Swapping residues in an antibody against UPF0235 protein A2W00_00375

The target is UPF0235 protein A2W00_00375 from unclassified Candidatus Eisenbacteria.

Target sequence: MSARIAVRVHPGARRAGLQGWRDDGALRIAVAAPPEGGRANRALLELLSDVLGVRRSALTLVRGASARDKVVDVRGLEAAELRRRIAVALREQEGGASD

Starting antibody Fv, numbered sequentially along each chain: VH: EVQLQQSGPELVQPGASVKISCKTSGYKWFLFSIHWVKQSHGKSLEWIGGIFLALGLTSYKQSFKDKATLTVDKSSSTAYMELNSLTSEDSAVYYCATLSRDYWGQGTLVTVSA VL: DILLTQSPAILSVSPGERVSFSCRASQSVSDYLHWFQQRINGSPRLLIEYATELVSGIPSRFSGSGSGTDFTLTINSVESEDIADYYCQQRFNYPLTFGSGTKLEIK

Predicted starting complex, target first:
Amino acid sequence: MSARIAVRVHPGARRAGLQGWRDDGALRIAVAAPPEGGRANRALLELLSDVLGVRRSALTLVRGASARDKVVDVRGLEAAELRRRIAVALREQEGGASD
Amino acid sequence: EVQLQQSGPELVQPGASVKISCKTSGYKWFLFSIHWVKQSHGKSLEWIGGIFLALGLTSYKQSFKDKATLTVDKSSSTAYMELNSLTSEDSAVYYCATLSRDYWGQGTLVTVSA
Amino acid sequence: DILLTQSPAILSVSPGERVSFSCRASQSVSDYLHWFQQRINGSPRLLIEYATELVSGIPSRFSGSGSGTDFTLTINSVESEDIADYYCQQRFNYPLTFGSGTKLEIK
């Protein structure tokens, strides 16, 4: 089983992180890596691996390799669980993590 | 910048347990995973397991499943590794590190009655 | 488990020489292979990420090549400060694994 998530990537950011949902359902994500598609793509997938709690090999960029709007396939999660894990990460950010 | 500060060296007796801390500081630390690595004297690095800080989910190398327990205290931004039933083969330096491997703690020496 | 085999175990060279470190994976890790330096009494230090990408702040004499199963770290002109152990690591699949290391000695 797998699930897909639409993302909007902001490359070259000073700090990596989640930036919230867009109205169209895409998750906004900042990565520090420069905008060259391969570098930003790898940084995106590493961040998602940490956020979703999955091994790197479970993630595949299936659309948008050269675009800021991307679709990532996540093996081993159902869509509801994928969304739940994202929600946990967003709550931690919005809860004002003490750092 | 992310920093990982580990607890100090431990001298313990066989059969005891030890709990090593890894205090994380830096912007949005909870979006990372913390991985623990063992290095016995004169030997290579061995991955013990990792903890995904936001979710609290853990993954272990099979040989460490009954030896190590990884936890996180989100309120103090501190990850922990507890090693149980210590033997001389557990004597090593233990590191915590981020998934990127750009940030490593300074290491914690554990000596079992040596 | 993905086994990473590093060779040789020891490299002994003179300053200014070019050296290459080999890391071979038992199955493909794509480009999710990273190189670390560890000086005596130090924590590991990332040199090359994703097989070929030099980390910010690492001297340009270091470079990496390869993909899939065969990877090489190269120091174009060795300096005395490069005395260290060098490890490869894969982060493609769990368990995460390291190579056994290559010790670099300077004559």

All structures and binding effects here are computed predictions, not measurements.

The first trial is heavy S33N + light Y32D + light F92Y. Heavy Ser33 hydrogen-bonds to target Asp50, light Tyr32 packs against and hydrogen-bonds to target Arg56, and light Phe92 holds target Ser57 through packing and backbone hydrogen bonds. Introducing these swaps sharply lowers predicted affinity. No reliable pose emerges, and no single swap can be blamed.

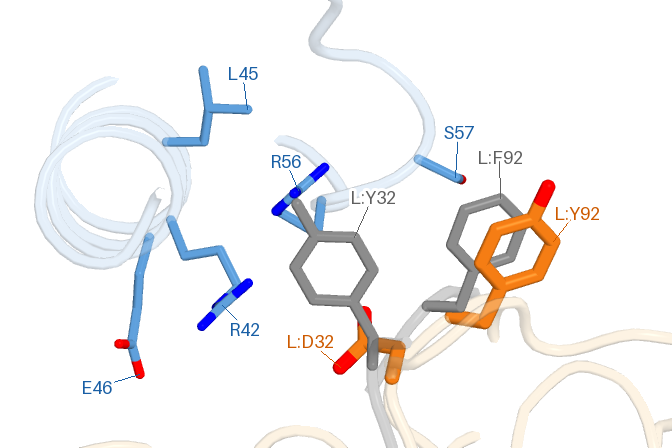
Light F92Y and Y32D near target Arg42, Arg56 and Ser57, with old side chains gray, new ones orange and target residues blue. Here and below, any dashes link polar atoms that lie close in one sampled model; the text goes by what most predictions agree on, which may be fewer bonds.

Next is heavy G26Y + light D31K + light N93Y. Heavy Gly26 has no steady contact, light Asp31 forms a salt bridge with target Arg42, and light Asn93 hydrogen-bonds to target Arg55 and Ser57. The model estimates greatly diminished binding. The pose is uncertain, though lysine facing an arginine is a plausible contributor.

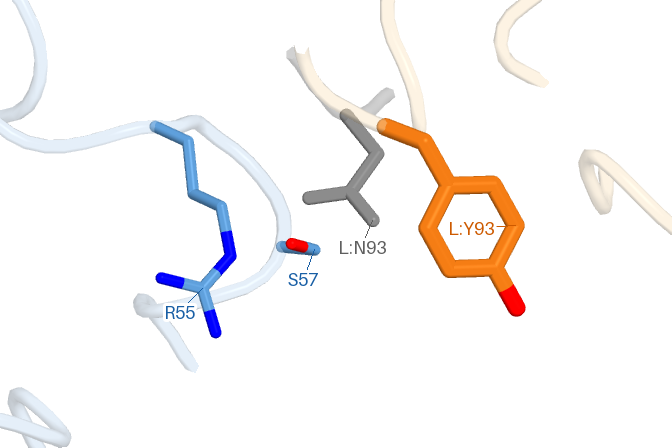
Light N93Y, overlaid on the earlier pose, with target Arg55 and Ser57.

Heavy L55I changes a CDR-H2 leucine that rests on target Leu52, Arg85 and Val88. Here is the prediction: binding is about flat. Isoleucine loses Leu52 but keeps the other two, while heavy Ala54 and Leu57 pick up target Ala89 and Gly53, respectively. The changes probably offset each other, and the starting design remains the current lead.

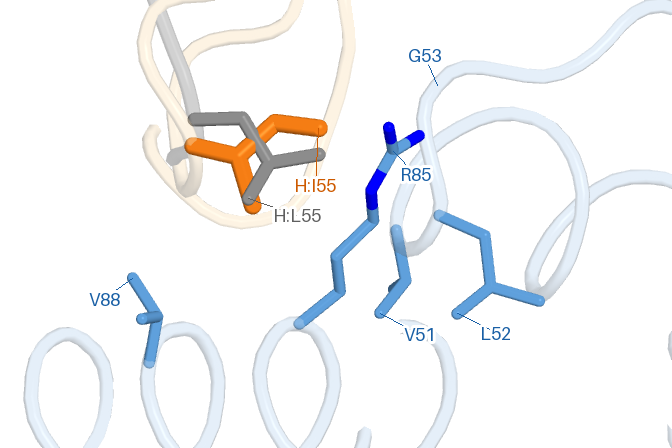
Heavy L55I with target Leu52, Arg85 and Val88.

Light Y94Q replaces a CDR-L3 tyrosine lying against target Arg55. This swap lowers predicted affinity. Glutamine still touches Arg55, but heavy Lys28 loses its hydrogen bond to target Gln93. An aromatic face likely suits arginine's flat, charged end better than a small amide does.

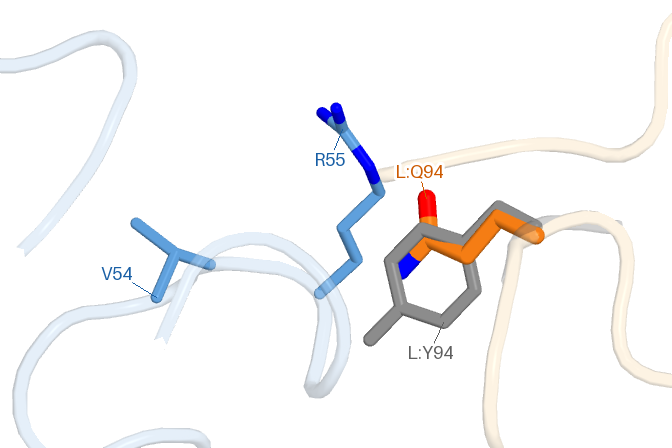
Light Y94Q with target Val54 and Arg55.

In heavy Y27K + heavy F52Y + light Y94G, the old residues pack against target Arg15, Asp50 and Gly53, and Arg55, respectively. The model estimates weaker binding. Heavy Tyr52 keeps both contacts, but heavy Lys27 and light Gly94 only graze their arginines, and heavy Lys28 leaves target Gln93. Removing two rings from arginines may outweigh the packing gained by heavy Ala54 and light Asn93.

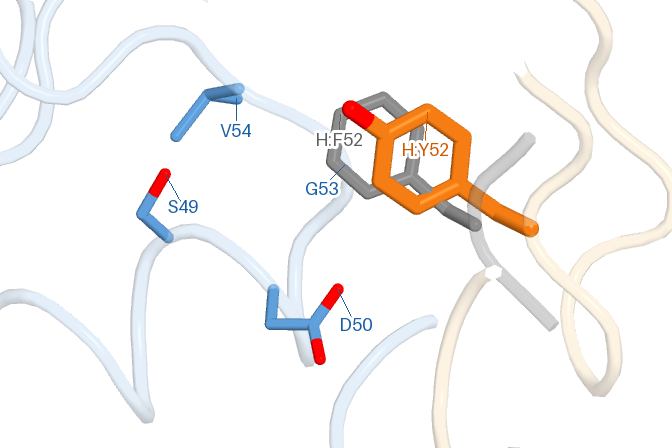
Heavy F52Y with target Asp50 and Gly53.

Heavy L31I + light Y50F + light R91G comes next. Heavy Leu31 touches target Leu18, light Tyr50 sits on target Arg42 and Glu46, and light Arg91 forms a salt bridge with that glutamate. The computed call is that binding is far down. There is no dependable pose. Deleting the salt bridge is the most drastic chemical change, so it is my suspect.

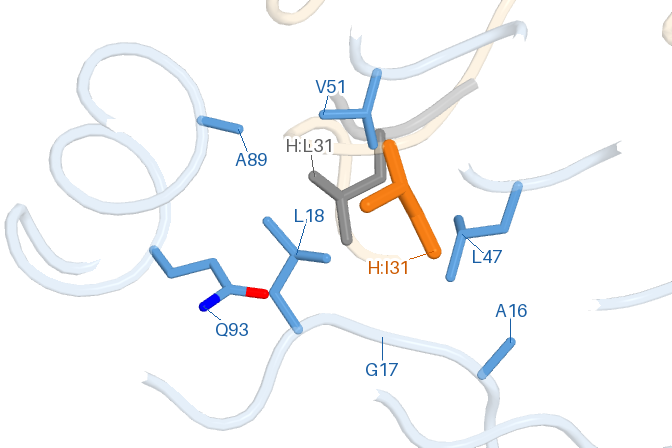
Heavy L31I, overlaid on the earlier pose, with target Leu18 and Leu47.

Heavy F52Y + light R91Q + light Y94F revisits the residues on target Asp50 and Gly53, Glu46, and Arg55, respectively. Introducing them cuts predicted affinity steeply. The model cannot place the antibody confidently. Two swaps merely add or remove a hydroxyl, which again suggests the lost charge at light 91, without isolating it.

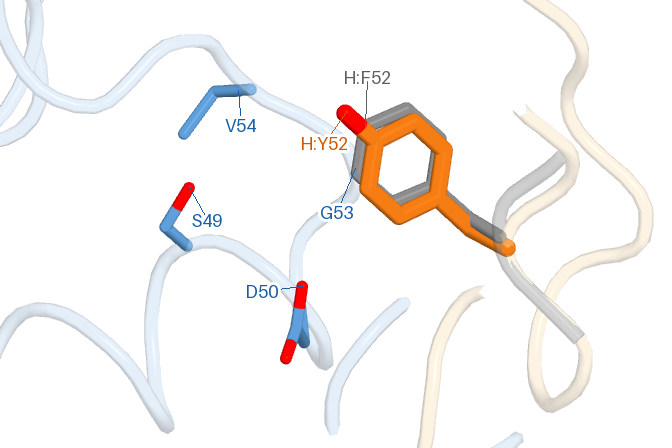
Heavy F52Y, overlaid on the earlier pose, with target Asp50 and Gly53.

Light E53K reverses the charge of a CDR-L2 glutamate that touches target Arg39 and forms a salt bridge with Arg42. The model estimates diminished binding. The lysine makes no lasting contact, probably because those helical arginines repel it. Heavy Lys28 also loses its hydrogen bond to target Gln93, and heavy Phe30 slips off target Glu92.

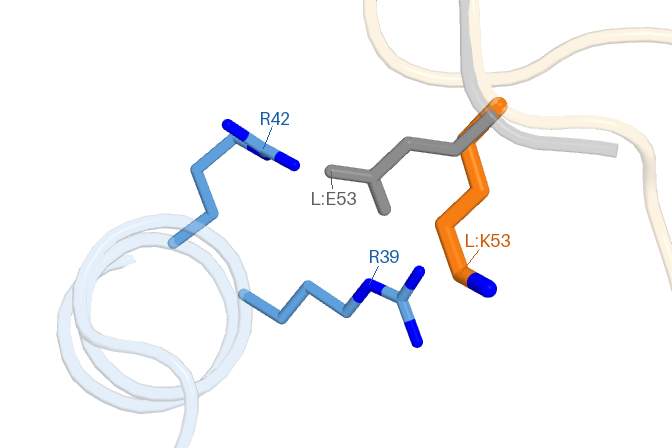
Light E53K with target Arg39 and Arg42.

Heavy S33T + heavy F52R + light R91Y alters two partners of target Asp50 and the salt bridge to target Glu46. The prediction is that binding drops a long way. No trustworthy pose results. Arginine near Asp50 sounds attractive, but any benefit may be swamped by losing the heavy Phe52 ring and the light Arg91 charge.

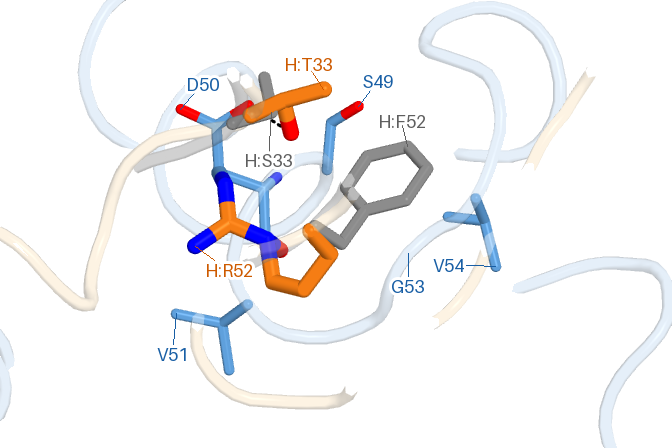
Heavy F52R and S33T with target Asp50 and Gly53.

Heavy L31K + heavy F52L + light Y32K changes the residues on target Leu18, Asp50 and Gly53, and Arg56, respectively. These swaps greatly lower predicted affinity. The pose is unresolved, but one lysine would face a hydrophobic leucine and the other an arginine, both likely mismatches.

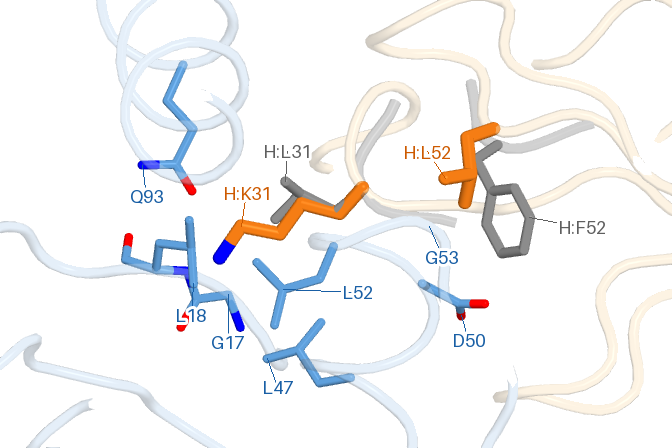
Heavy L31K and F52L, overlaid on the earlier pose, with target Leu18, Asp50 and Gly53.

Heavy G26N + heavy F52L + light Y32K repeats two of those swaps, now alongside a change to a glycine with no steady contact. The model estimates much weaker binding. Again no firm pose appears. Heavy L31K is therefore not needed for such a drop, and suspicion falls on the shared pair.

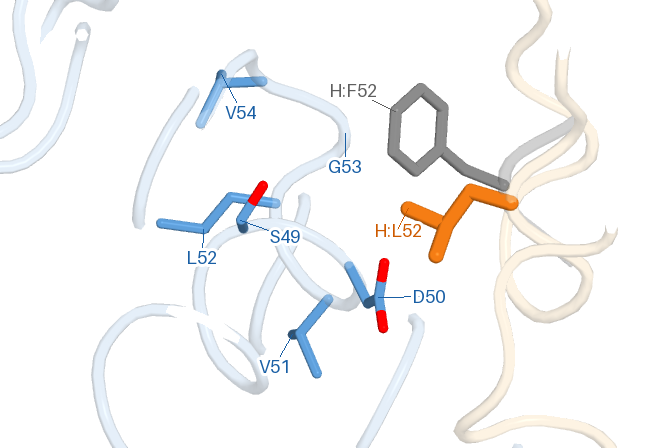
Heavy F52L, overlaid on the earlier pose, with target Asp50 and Gly53.

Light Y94W enlarges the ring lying against target Arg55. Here is the computed call: binding is up. Tryptophan keeps Arg55 and adds target Val54, while heavy Ala54 gains target Glu92. The broader ring probably covers more of this target loop. This design becomes the current lead.

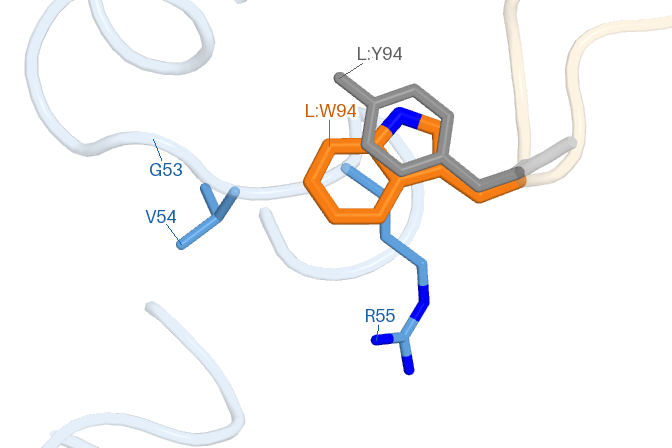
Light Y94W with target Val54 and Arg55.

On that background, heavy L55W replaces the leucine on target Leu52, Arg85 and Val88. Introducing it lowers predicted affinity. Tryptophan keeps Arg85 and Val88 and hydrogen-bonds to the backbone of target Val51, but loses Leu52, and heavy Tyr27 leaves target Arg15. Its bulk may shift the heavy chain enough to cancel the new bond's value.

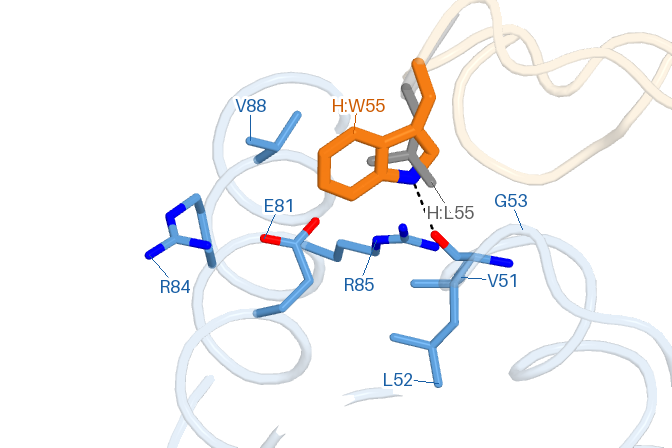
Heavy L55W with target Val51, Leu52, Arg85 and Val88.

Light W94M swaps out the ring spanning target Val54 and Arg55. The model estimates a large loss of binding. Methionine retains only Arg55. One lost contact hardly explains so big a drop, but together with glutamine's result it suggests that this spot favors a broad aromatic surface over a flexible chain.

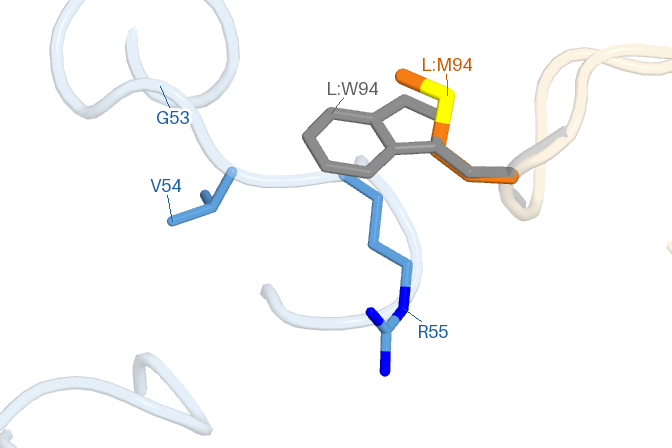
Light W94M with target Val54 and Arg55.

Then comes heavy L55H + heavy L99N + light Y32D. In the current lead, heavy Leu55 touches target Leu52, Arg85 and Val88, heavy Leu99 in CDR-H3 has no steady contact, and light Tyr32 lies on target Arg42 and Arg56. The prediction is that binding is up, so all three swaps join light Y94W in the current lead.

Heavy His55 hydrogen-bonds to the target Val51 backbone and, of the old contacts, keeps only Arg85. Heavy Asn99 packs against and hydrogen-bonds to target Asp50, while heavy Ser100 loses its bond there. Light Asp32 only brushes target Arg56. Elsewhere, light Phe92 gains a hydrogen bond to target Ser57, heavy Ala54 moves from target Glu92 to Ala89, and heavy Tyr27 leaves target Arg15. Compact polar side chains may suit the Asp50 and Val51 region, but the credit cannot be divided. Light Y32D was also in the first trial, so its worth alone is unknown.

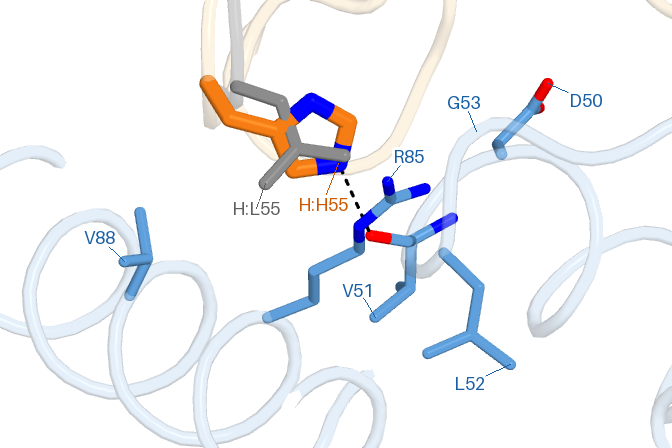
Heavy L55H with target Val51, Leu52, Arg85 and Val88.

Heavy K28T + heavy H55I + light E53T changes the lysine now on target Arg15, the histidine on target Val51 and Arg85, and the glutamate bridging target Arg39 and Arg42. Introducing them keeps predicted affinity about level, and the current lead stays. Heavy Thr28 just grazes target Ala16, heavy Ile55 trades the backbone bond for packing on target Leu52 and Val88, and light Thr53 hydrogen-bonds to Arg42. Light Tyr50 also packs on target Glu46. Added packing may make up for the lost salt bridges.

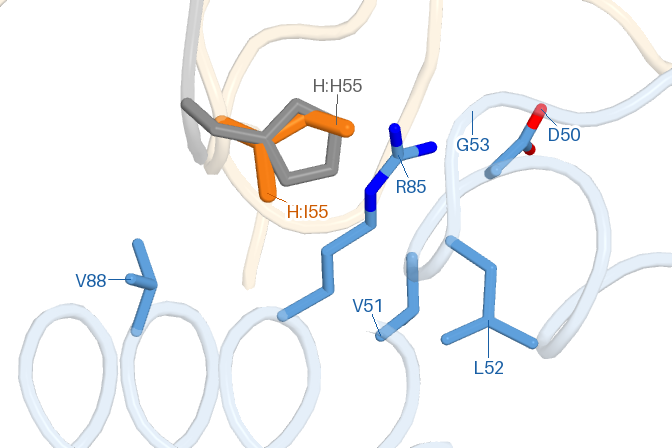
Heavy H55I with target Val51, Leu52, Arg85 and Val88.

The best design overall carries heavy L55H + heavy L99N + light Y32D + light Y94W, and is predicted to bind better than the start, with a confidently modelled interface.

Final sequence: VH: EVQLQQSGPELVQPGASVKISCKTSGYKWFLFSIHWVKQSHGKSLEWIGGIFLAHGLTSYKQSFKDKATLTVDKSSSTAYMELNSLTSEDSAVYYCATNSRDYWGQGTLVTVSA VL: DILLTQSPAILSVSPGERVSFSCRASQSVSDDLHWFQQRINGSPRLLIEYATELVSGIPSRFSGSGSGTDFTLTINSVESEDIADYYCQQRFNWPLTFGSGTKLEIK

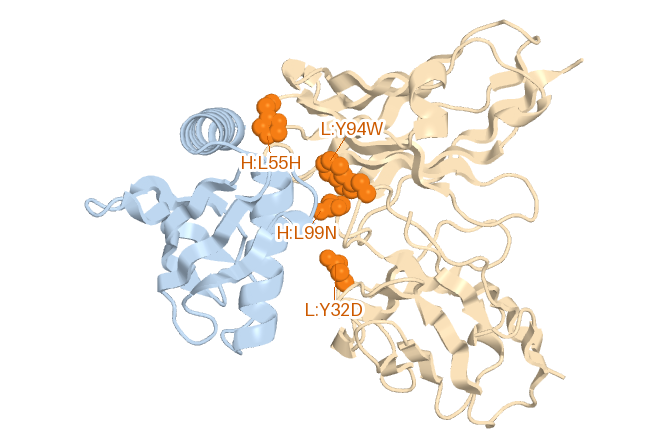
The whole final complex, with the target pale blue, the binder pale orange and side chains that differ from the start as orange spheres.

For this target, the predictions most clearly favor tryptophan at light 94, covering target Val54 and Arg55, over tyrosine, glutamine or methionine. They also favor complementary charges along the target helix: light Asp31 and Glu53 facing Arg42, the latter also reaching Arg39, and light Arg91 facing Glu46. Threonine at light 53 is tolerated in combination, whereas lysine alone hurts. Every design lacking light Arg91 fares far worse, though always with other swaps present.

Around target Asp50, the favored design uses the hydrogen-bond donors heavy Ser33 and Asn99 plus the ring of heavy Phe52. Heavy 55, against target Arg85, accepts medium-sized leucine or isoleucine, or histidine in combination, but bulky tryptophan is disfavored. Light Phe92 and Asn93 hold target Ser57, while heavy Phe30 and Lys74 meet target Glu92, although those last two are never varied. Above all, the predictions argue against putting light-chain lysines opposite the target's arginines or giving up the ring at light 94.